The target is a DUF4358 domain-containing protein from Planococcaceae.

Target sequence: MAVTGYFLAAGCSPQESAAPPALLSAEEGRYSFLFIFEESTPIEETSTYTNEVLDKAMKKDLLYGSTITTQAEKFGLEVESYPVIVIMDSREIVLKAYSEKEALAFLEEQ

Starting nanobody, numbered sequentially along the chain: QVQLQESGGGLVQAGGSLRLSCAASGGTSSLRTMAWFRQAPGKAREFAAGIRLVTGSTDYEDSVKGRFTISRDNAKNTMYLQMNSLKPEDTAVYYCAATNDLILVFKIPPELFDYWGKGTQVTVSS

Predicted starting complex, target first:
């Protein structure tokens, strides 16, 4: 099955916010982060938002990698608002965080 | 539409050096990450070196670290790859790639890049 190649088992949903395969973590126990901002956002000005999350992930040895984008449609993701932090393990999206606090709380529990 | 053009490839003896250039044109003010990928015959296209255009920070594939240096001339929208101590296994087509996204992963897959050059051949003879 191509783009819609989902399981015949009744687990698949049409809303499937599947992780972009290129962004999945390649390392067990570590996460990949996709930070999505509005199209008009100067990426240079996003570091205040992203740094604390990435620093915490790095200090806890949870950081595989990160991508910061204003091209939401490039990755085929449905999100509720901007900015959003999409956290992925080796298989799937594990959290869409709509605040820095939410992402930090997730990382604290890991 | 961003266009990328590589130059500087050629034939060189093992131990020698080459400098590749990638000139970027057309809508380049939004570019944030550029990289060199390489593809040996019959192999997958693999990351070699990358640079983040605002900060200047760089990443290298382990096999080229210490031998290759990526850099950029801000005024000319041109990225360079200085390749020293070349080995026969460095023989490949080298591709310039660019994206508007800021990419911070160490194993950078080619699927993250939006714009590609046509490639330049580097051949290292033993």
């Amino acid at each position: 099955m191509a783009v819609t190649g989902y399981f015949l088992a009744a687990g698949c949903s049409p809303q499937e916010s599947a992780a972009p395969p290129a962004l999945l973590s390649a390392e067990e126990g570590r996460y990949s982060f996709l930070f999505i901002f509005e199209e008009s956002t100067p990426i240079e000005e996003t570091s205040t938002y992203t740094n604390e999350v990435l620093d915490k992930a790095m200090k806890k040895d949870l950081l595989y990698g990160s991508t910061i984008t204003t091209q939401a449609e490039k990755f085929g993701l449905e999100v509720e608002s901007y900015p959003v932090i999409v956290i992925m393990d080796s298989r799937e999206i594990v959290l869409k965080a709509y605040s820095e606090k939410e992402a930090l709380a997730f990382l604290e529990e890991q | 539409q961003v266009q990328l053009q590589e130059s500087g490839g050629g034939l060189v003896q093992a131990g020698g050096s080459l400098r590749l250039s990638c000139a970027a044109s057309g809508g380049t003010s939004s570019l944030r990450t550029m990289a060199w990928f390489r593809q040996a015959p019959g192999k997958a296209r693999e990351f070699a070196a990358g640079i983040r255009l605002v900060t200047g920070s760089t990443d290298y594939e382990d096999s080229v670290k210490g031998r290759f240096t990526i850099s950029r001339d801000n005024a000319k929208n041109t990225m360079y790859l200085q390749m020293n101590s070349l080995k026969p296994e460095d023989t490949a087509v080298y591709y310039c790639a660019a994206t508007n996204d800021l990419i911070l992963v160490f194993k950078i897959p080619p699927e993250l890049f939006d714009y590609w050059g046509k490639g330049t051949q580097v051949t290292v003879s033993s």

All structures and binding effects here are computed, not measured.

What happens when the nanobody's R32, in CDR1, turns acidic? R32D is a predicted loss against the starting design, our reference until something beats it. The arginine forms a salt bridge with the target's E44, whereas aspartate only grazes target I43. Binder V54 and L104 also lose their packing against target E44 and S66. A short, negative side chain is probably a poor neighbor for that glutamate.

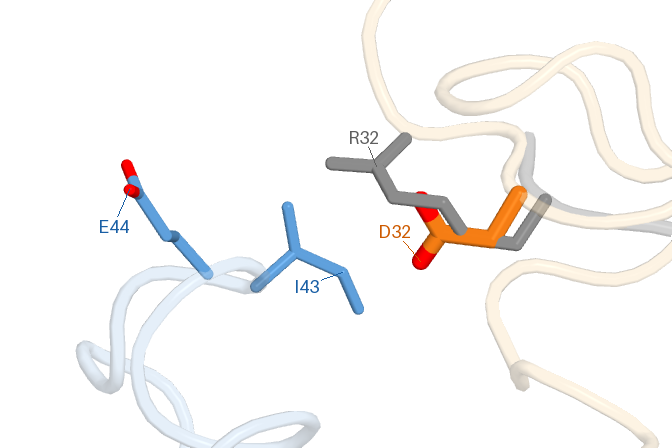
R32D beside target I43 and E44, with the old side chain in gray, the new one in orange and target residues in blue. Here and below, any dashes link polar atoms that lie close in one sampled model; a bond that most other predictions lack is treated as absent in the text.

What if F106, in the binder's CDR3 loop, loses its side chain? F106G leaves predicted binding about the same. The ring only brushes target Y64, and glycine lightly touches Y64 and G65. Nearby, binder V105 gains a contact with target L63 and a backbone hydrogen bond to S66, while L104 loses its packing there. The ring seems dispensable, and the reference stays.

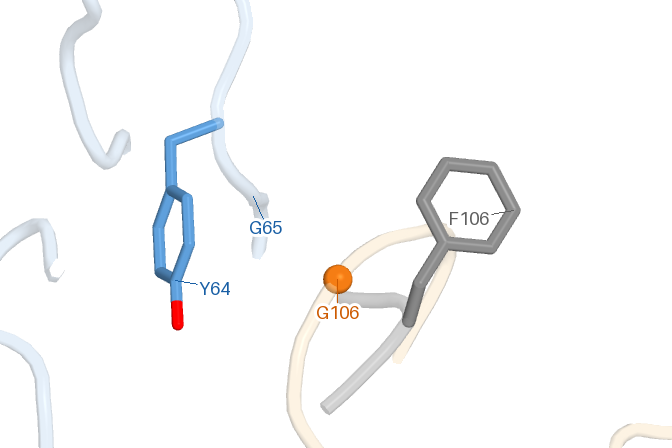
F106G with target Y64 and G65.

How does CDR3 respond to D101E, L102Y and V105R together? The trio is computed to be strongly unfavorable. Binder D101 hydrogen-bonds to target T69 and Q71 and forms a salt bridge with K74, but the longer glutamate holds only T69. Y102 still meets target I43 yet loses leucine's packing and backbone hydrogen bond with I68. R105 gives up valine's fit against target G65 and S66, and binder D114 loses its hydrogen bond to Q71. With damage at every edited site, no single swap can be blamed.

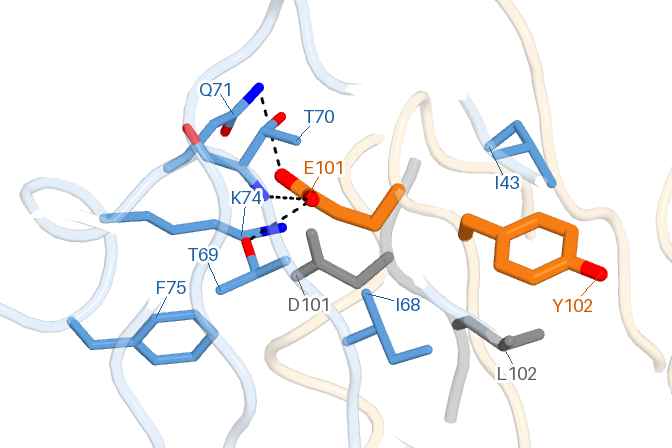
D101E and L102Y with target I43, I68, T69, Q71, K74 and their neighbors.

What does proline do at binder position 100? N100P is a predicted gain and becomes the reference. Asparagine only skims target I43 and Q71, while proline rests against Q71. The gain comes despite the loss of binder T99's hydrogen bond to K74 and the packing of V54 and L104. Proline restricts the backbone, so it may also steady the loop just ahead of D101.

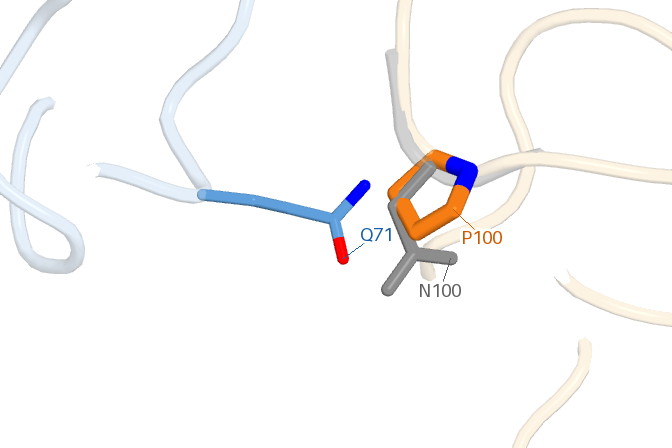
N100P with target Q71.

What comes of combining T99S, F106I and D114Y? This step is predicted to diminish binding sharply. Binder positions 99 and 106 go from faint contact to nothing consistent. Y114 lies against target Q71 and K74, but without aspartate's hydrogen bond and salt bridge. Binder D101 also loses its bonds to those residues, and L112 its backbone bond to K74. The polar network seems interdependent, though the swaps are not tested separately.

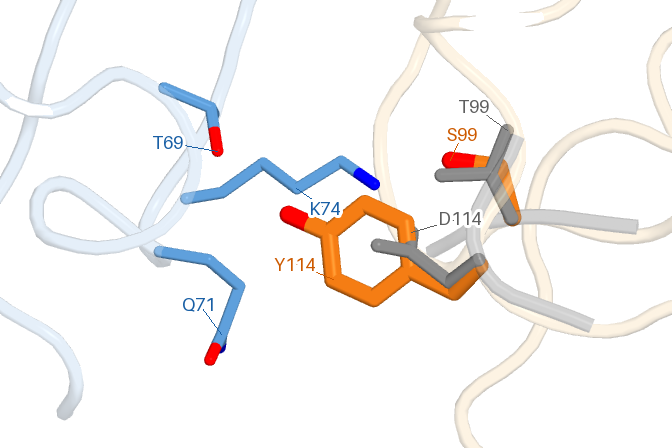
D114Y and T99S with target T69, Q71 and K74.

What about a charge at binder position 109? With P109D, computed binding hardly moves, so proline stays. Aspartate sits against the target's helical A22 just as proline does, and binder F106 settles closer to target Y64. This contact apparently does not depend on the proline ring.

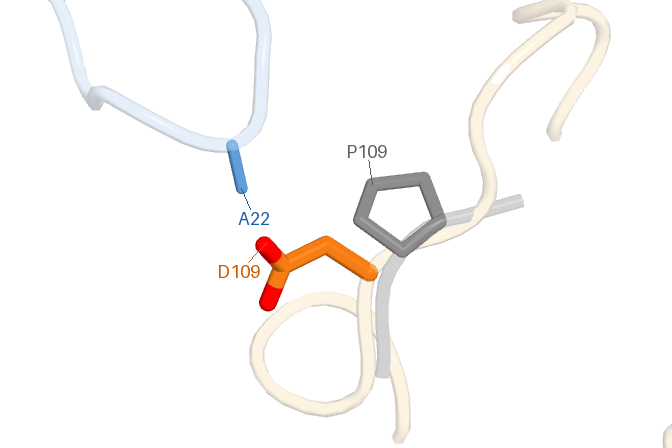
P109D with target A22.

How does a small polar residue fare at binder position 106? F106N is computed to be favorable and joins N100P in the reference. Both side chains make only glancing contact with target Y64, so the contacts do not explain the gain. Asparagine may suit an exposed spot in the loop, but simply removing the ring is unlikely to be the whole story, since glycine was neutral earlier.

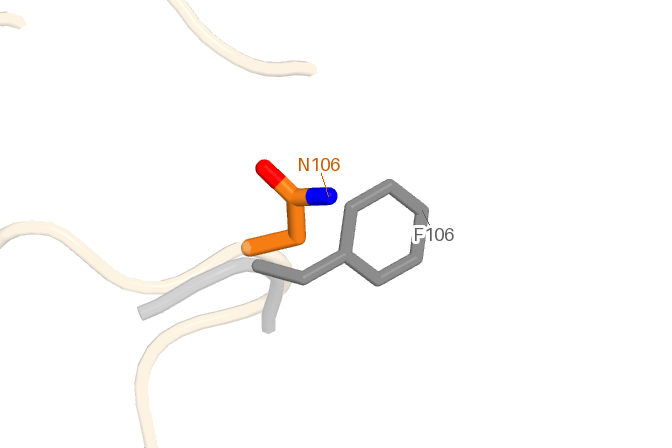
F106N, with no target residue near enough to be drawn.

What follows from D101P, I103G and N106Y in one step? The result is a large predicted loss, and the nanobody can no longer be placed reliably on the target. There are thus no new contacts to trust. Proline removes the carboxylate that engages target T69, Q71 and K74, while the old I103 and N106 touch the target only lightly. Losing D101 is a plausible cause, but the proline and glycine could also reshape the loop.

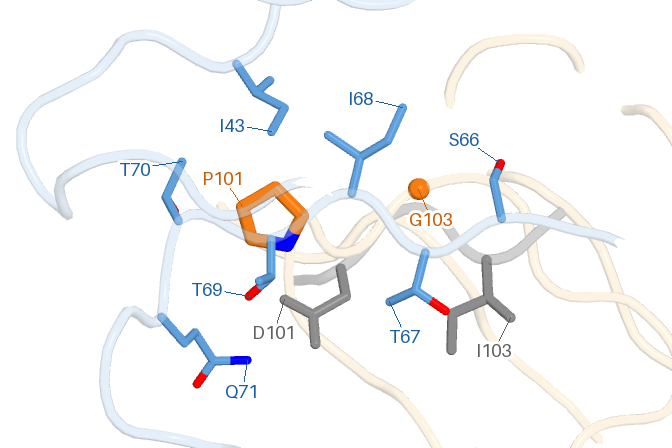
D101P and I103G, laid onto the reference's pose, with target I43 and S66 through Q71.

What happens with an aromatic ring at binder position 105? V105Y makes no appreciable difference to predicted binding and is not kept at this step. In the current reference, valine lies against target Y64 and G65. Tyrosine covers these, extends to S66 and hydrogen-bonds to target S32. There is room for the ring, but added contacts do not automatically improve a design.

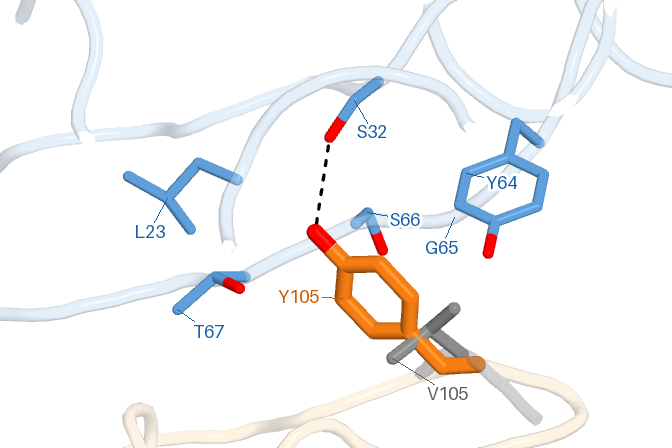
V105Y with target L23, S32 and Y64 through T67.

How do D101S, L102F and N106L work as a set? They are computed to be highly unfavorable. Serine keeps the hydrogen bonds to target T69 and Q71 but loses the T69 packing and the K74 salt bridge. F102 retains the backbone bond to target I68 while its side chain shifts to I43, and L106 stays peripheral. Binder L104 gains contact with I68, but V105 leaves Y64 and D114 loses its bond to Q71. The missing charge at 101 is a likely contributor, though it is not isolated.

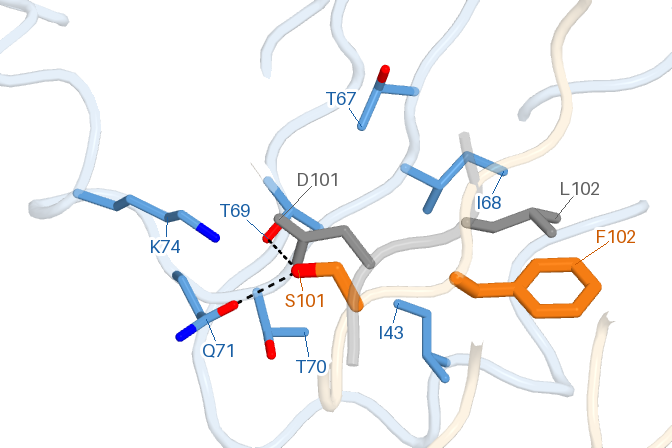
D101S and L102F with target I43, T67 through Q71, and K74.

What if binder position 102 becomes polar? L102Q is predicted to be neutral, leaving the reference as it is. Like leucine, glutamine leans on target I68 and makes a backbone hydrogen bond with it. This pairing with a target strand uses main-chain atoms, which may be why a polar side chain of similar size serves equally well.

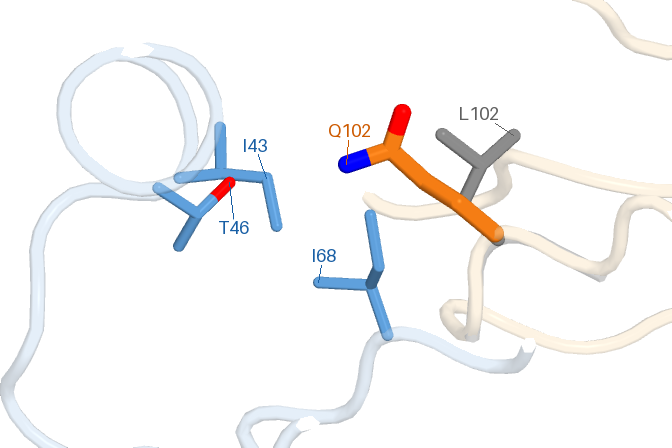
L102Q with target I43, T46 and I68.

And what does glutamate do at binder position 100? P100E is predicted to diminish binding, so proline remains. The close contact with target Q71 fades to a light touch, much as with the original asparagine. Glutamate forms no salt bridge in return, and the outcome fits the idea that a compact, rigid residue suits this spot.

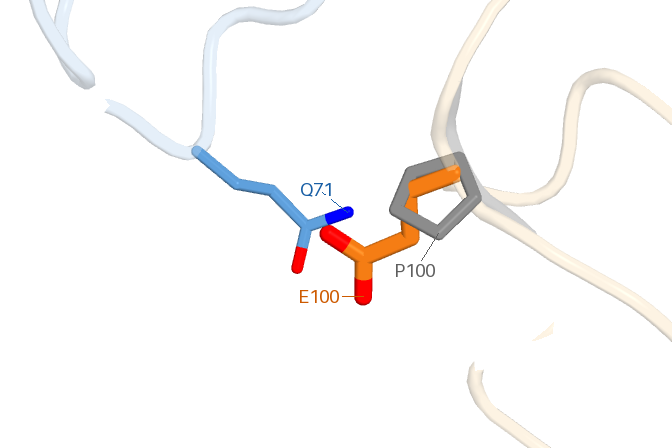
P100E with target Q71.

What do L102I, L104V and V105Y do together? The combination is predicted to boost binding, and all three enter the reference. I102 keeps the backbone bond to target I68, with its side chain now against I43 instead of I68. V104 keeps the backbone bond to S66, and Y105 again spans target Y64 to S66 and bonds to S32. Isoleucine and valine favor extended backbones, which could help CDR3 pair with the target strand. V105Y alone was neutral, so the gain seems to need at least one of the other swaps, though we cannot say which.

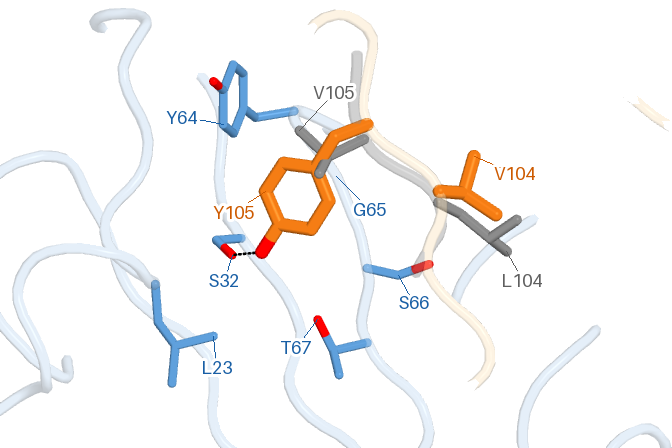
V105Y and L104V with target L23, S32 and Y64 through T67.

How does methionine compare with leucine at binder position 112? Predicted binding is essentially unchanged by L112M, and leucine stays. Either side chain nestles against target L23 and F75, with the backbone hydrogen-bonded to K74. This hydrophobic patch appears to accept both. Binder Y105 loses its bond to target S32 at no evident cost.

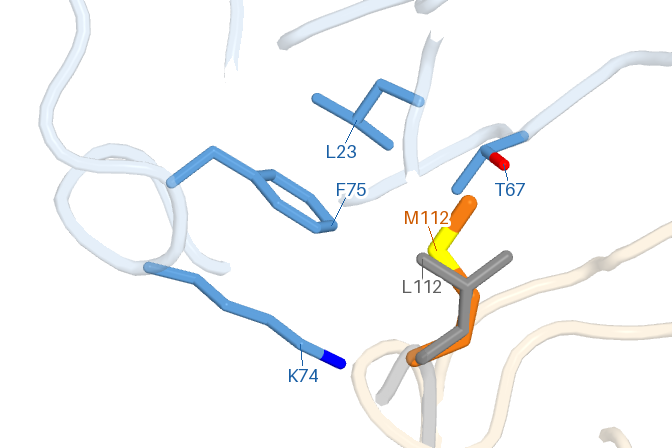
L112M with target L23, T67, K74 and F75.

What happens when binder Y105 loses its hydroxyl? Y105F is computed to be neither favorable nor unfavorable, so the reference keeps tyrosine. Phenylalanine covers the same stretch of target Y64, G65 and S66 but cannot hydrogen-bond to S32. As the previous step also suggests, that bond probably contributes little.

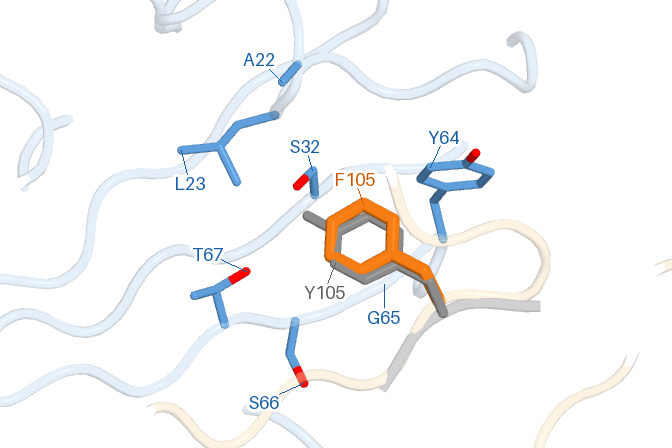
Y105F with target A22, L23, S32 and Y64 through T67.

What about a set of aromatic swaps, P100F, P109W and L112F? Together they give a predicted loss and are dropped. F100 and W109 preserve the prolines' contacts with target Q71 and A22. F112 holds on to L23 and the backbone bond to K74 but trades F75 for A22. Binder I102, I103 and N106 even gain contacts with target I68, T67 and E27, respectively. The contacts give no clear explanation, though losing F75 or the prolines' rigidity could matter.

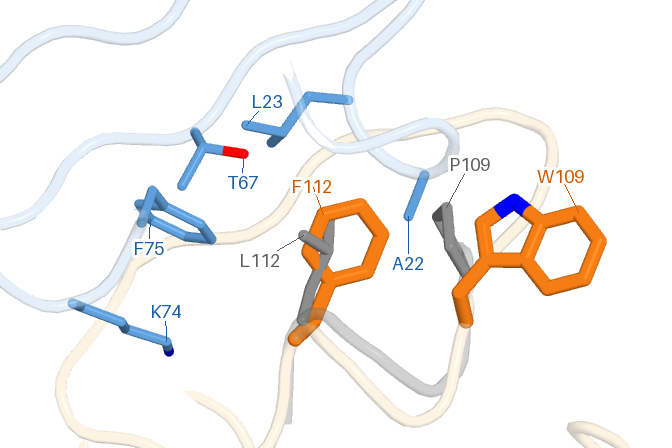
L112F and P109W with target A22, L23, T67, K74 and F75.

What does a ring do at binder position 104? V104F brings no real change in computed binding, and valine is retained. Both residues meet target S66 through a backbone hydrogen bond, and the ring adds no packing of its own. Binder Y105 picks up a hydrogen bond to target T67 without apparent benefit. The main chain seems to do most of the work at 104.

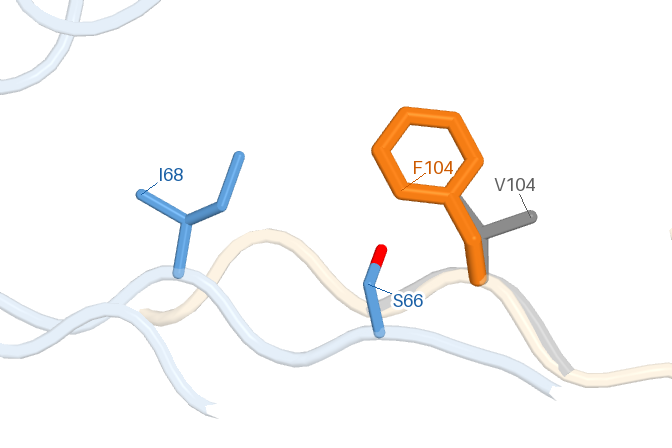
V104F with target S66 and I68.

The best design overall carries N100P, L102I, L104V, V105Y and F106N. It shows a large predicted gain over the start, and its interface is modelled with confidence.

Final sequence: QVQLQESGGGLVQAGGSLRLSCAASGGTSSLRTMAWFRQAPGKAREFAAGIRLVTGSTDYEDSVKGRFTISRDNAKNTMYLQMNSLKPEDTAVYYCAATPDIIVYNKIPPELFDYWGKGTQVTVSS

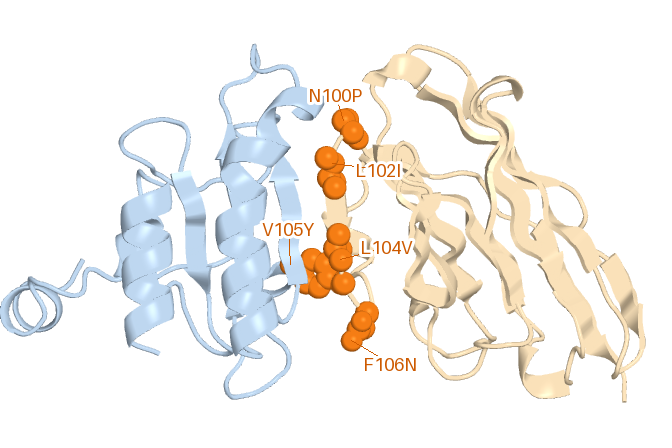
The final complex, with the target in pale blue, the nanobody in pale orange and the side chains that differ from the start as orange spheres.

So what does this target want from a binder? The predictions favor a CDR3 that runs along the target's strand, with binder positions 102 and 104 making backbone hydrogen bonds to I68 and S66. Isoleucine and valine serve in the best design, although both sites tolerate other side chains. Beside that strand, the predictions favor aspartates at binder 101 and 114, both engaging target Q71 and K74, with D101 also holding T69. Proline at binder 100 rests against Q71, and arginine at binder 32 pairs with target E44.

Binder position 112 suits leucine or methionine against target L23 and F75, and 105 takes valine or an aromatic ring over target Y64 and G65. Position 109 accepts proline or aspartate against target A22, while asparagine does best at 106 despite making little contact.

The predictions argue against acidic swaps at binder 32 and 100, and against adding bulky rings at 100, 109 and 112 together. Above all, be wary of replacing D101 or D114: every large predicted loss involves one of them, though always alongside other swaps.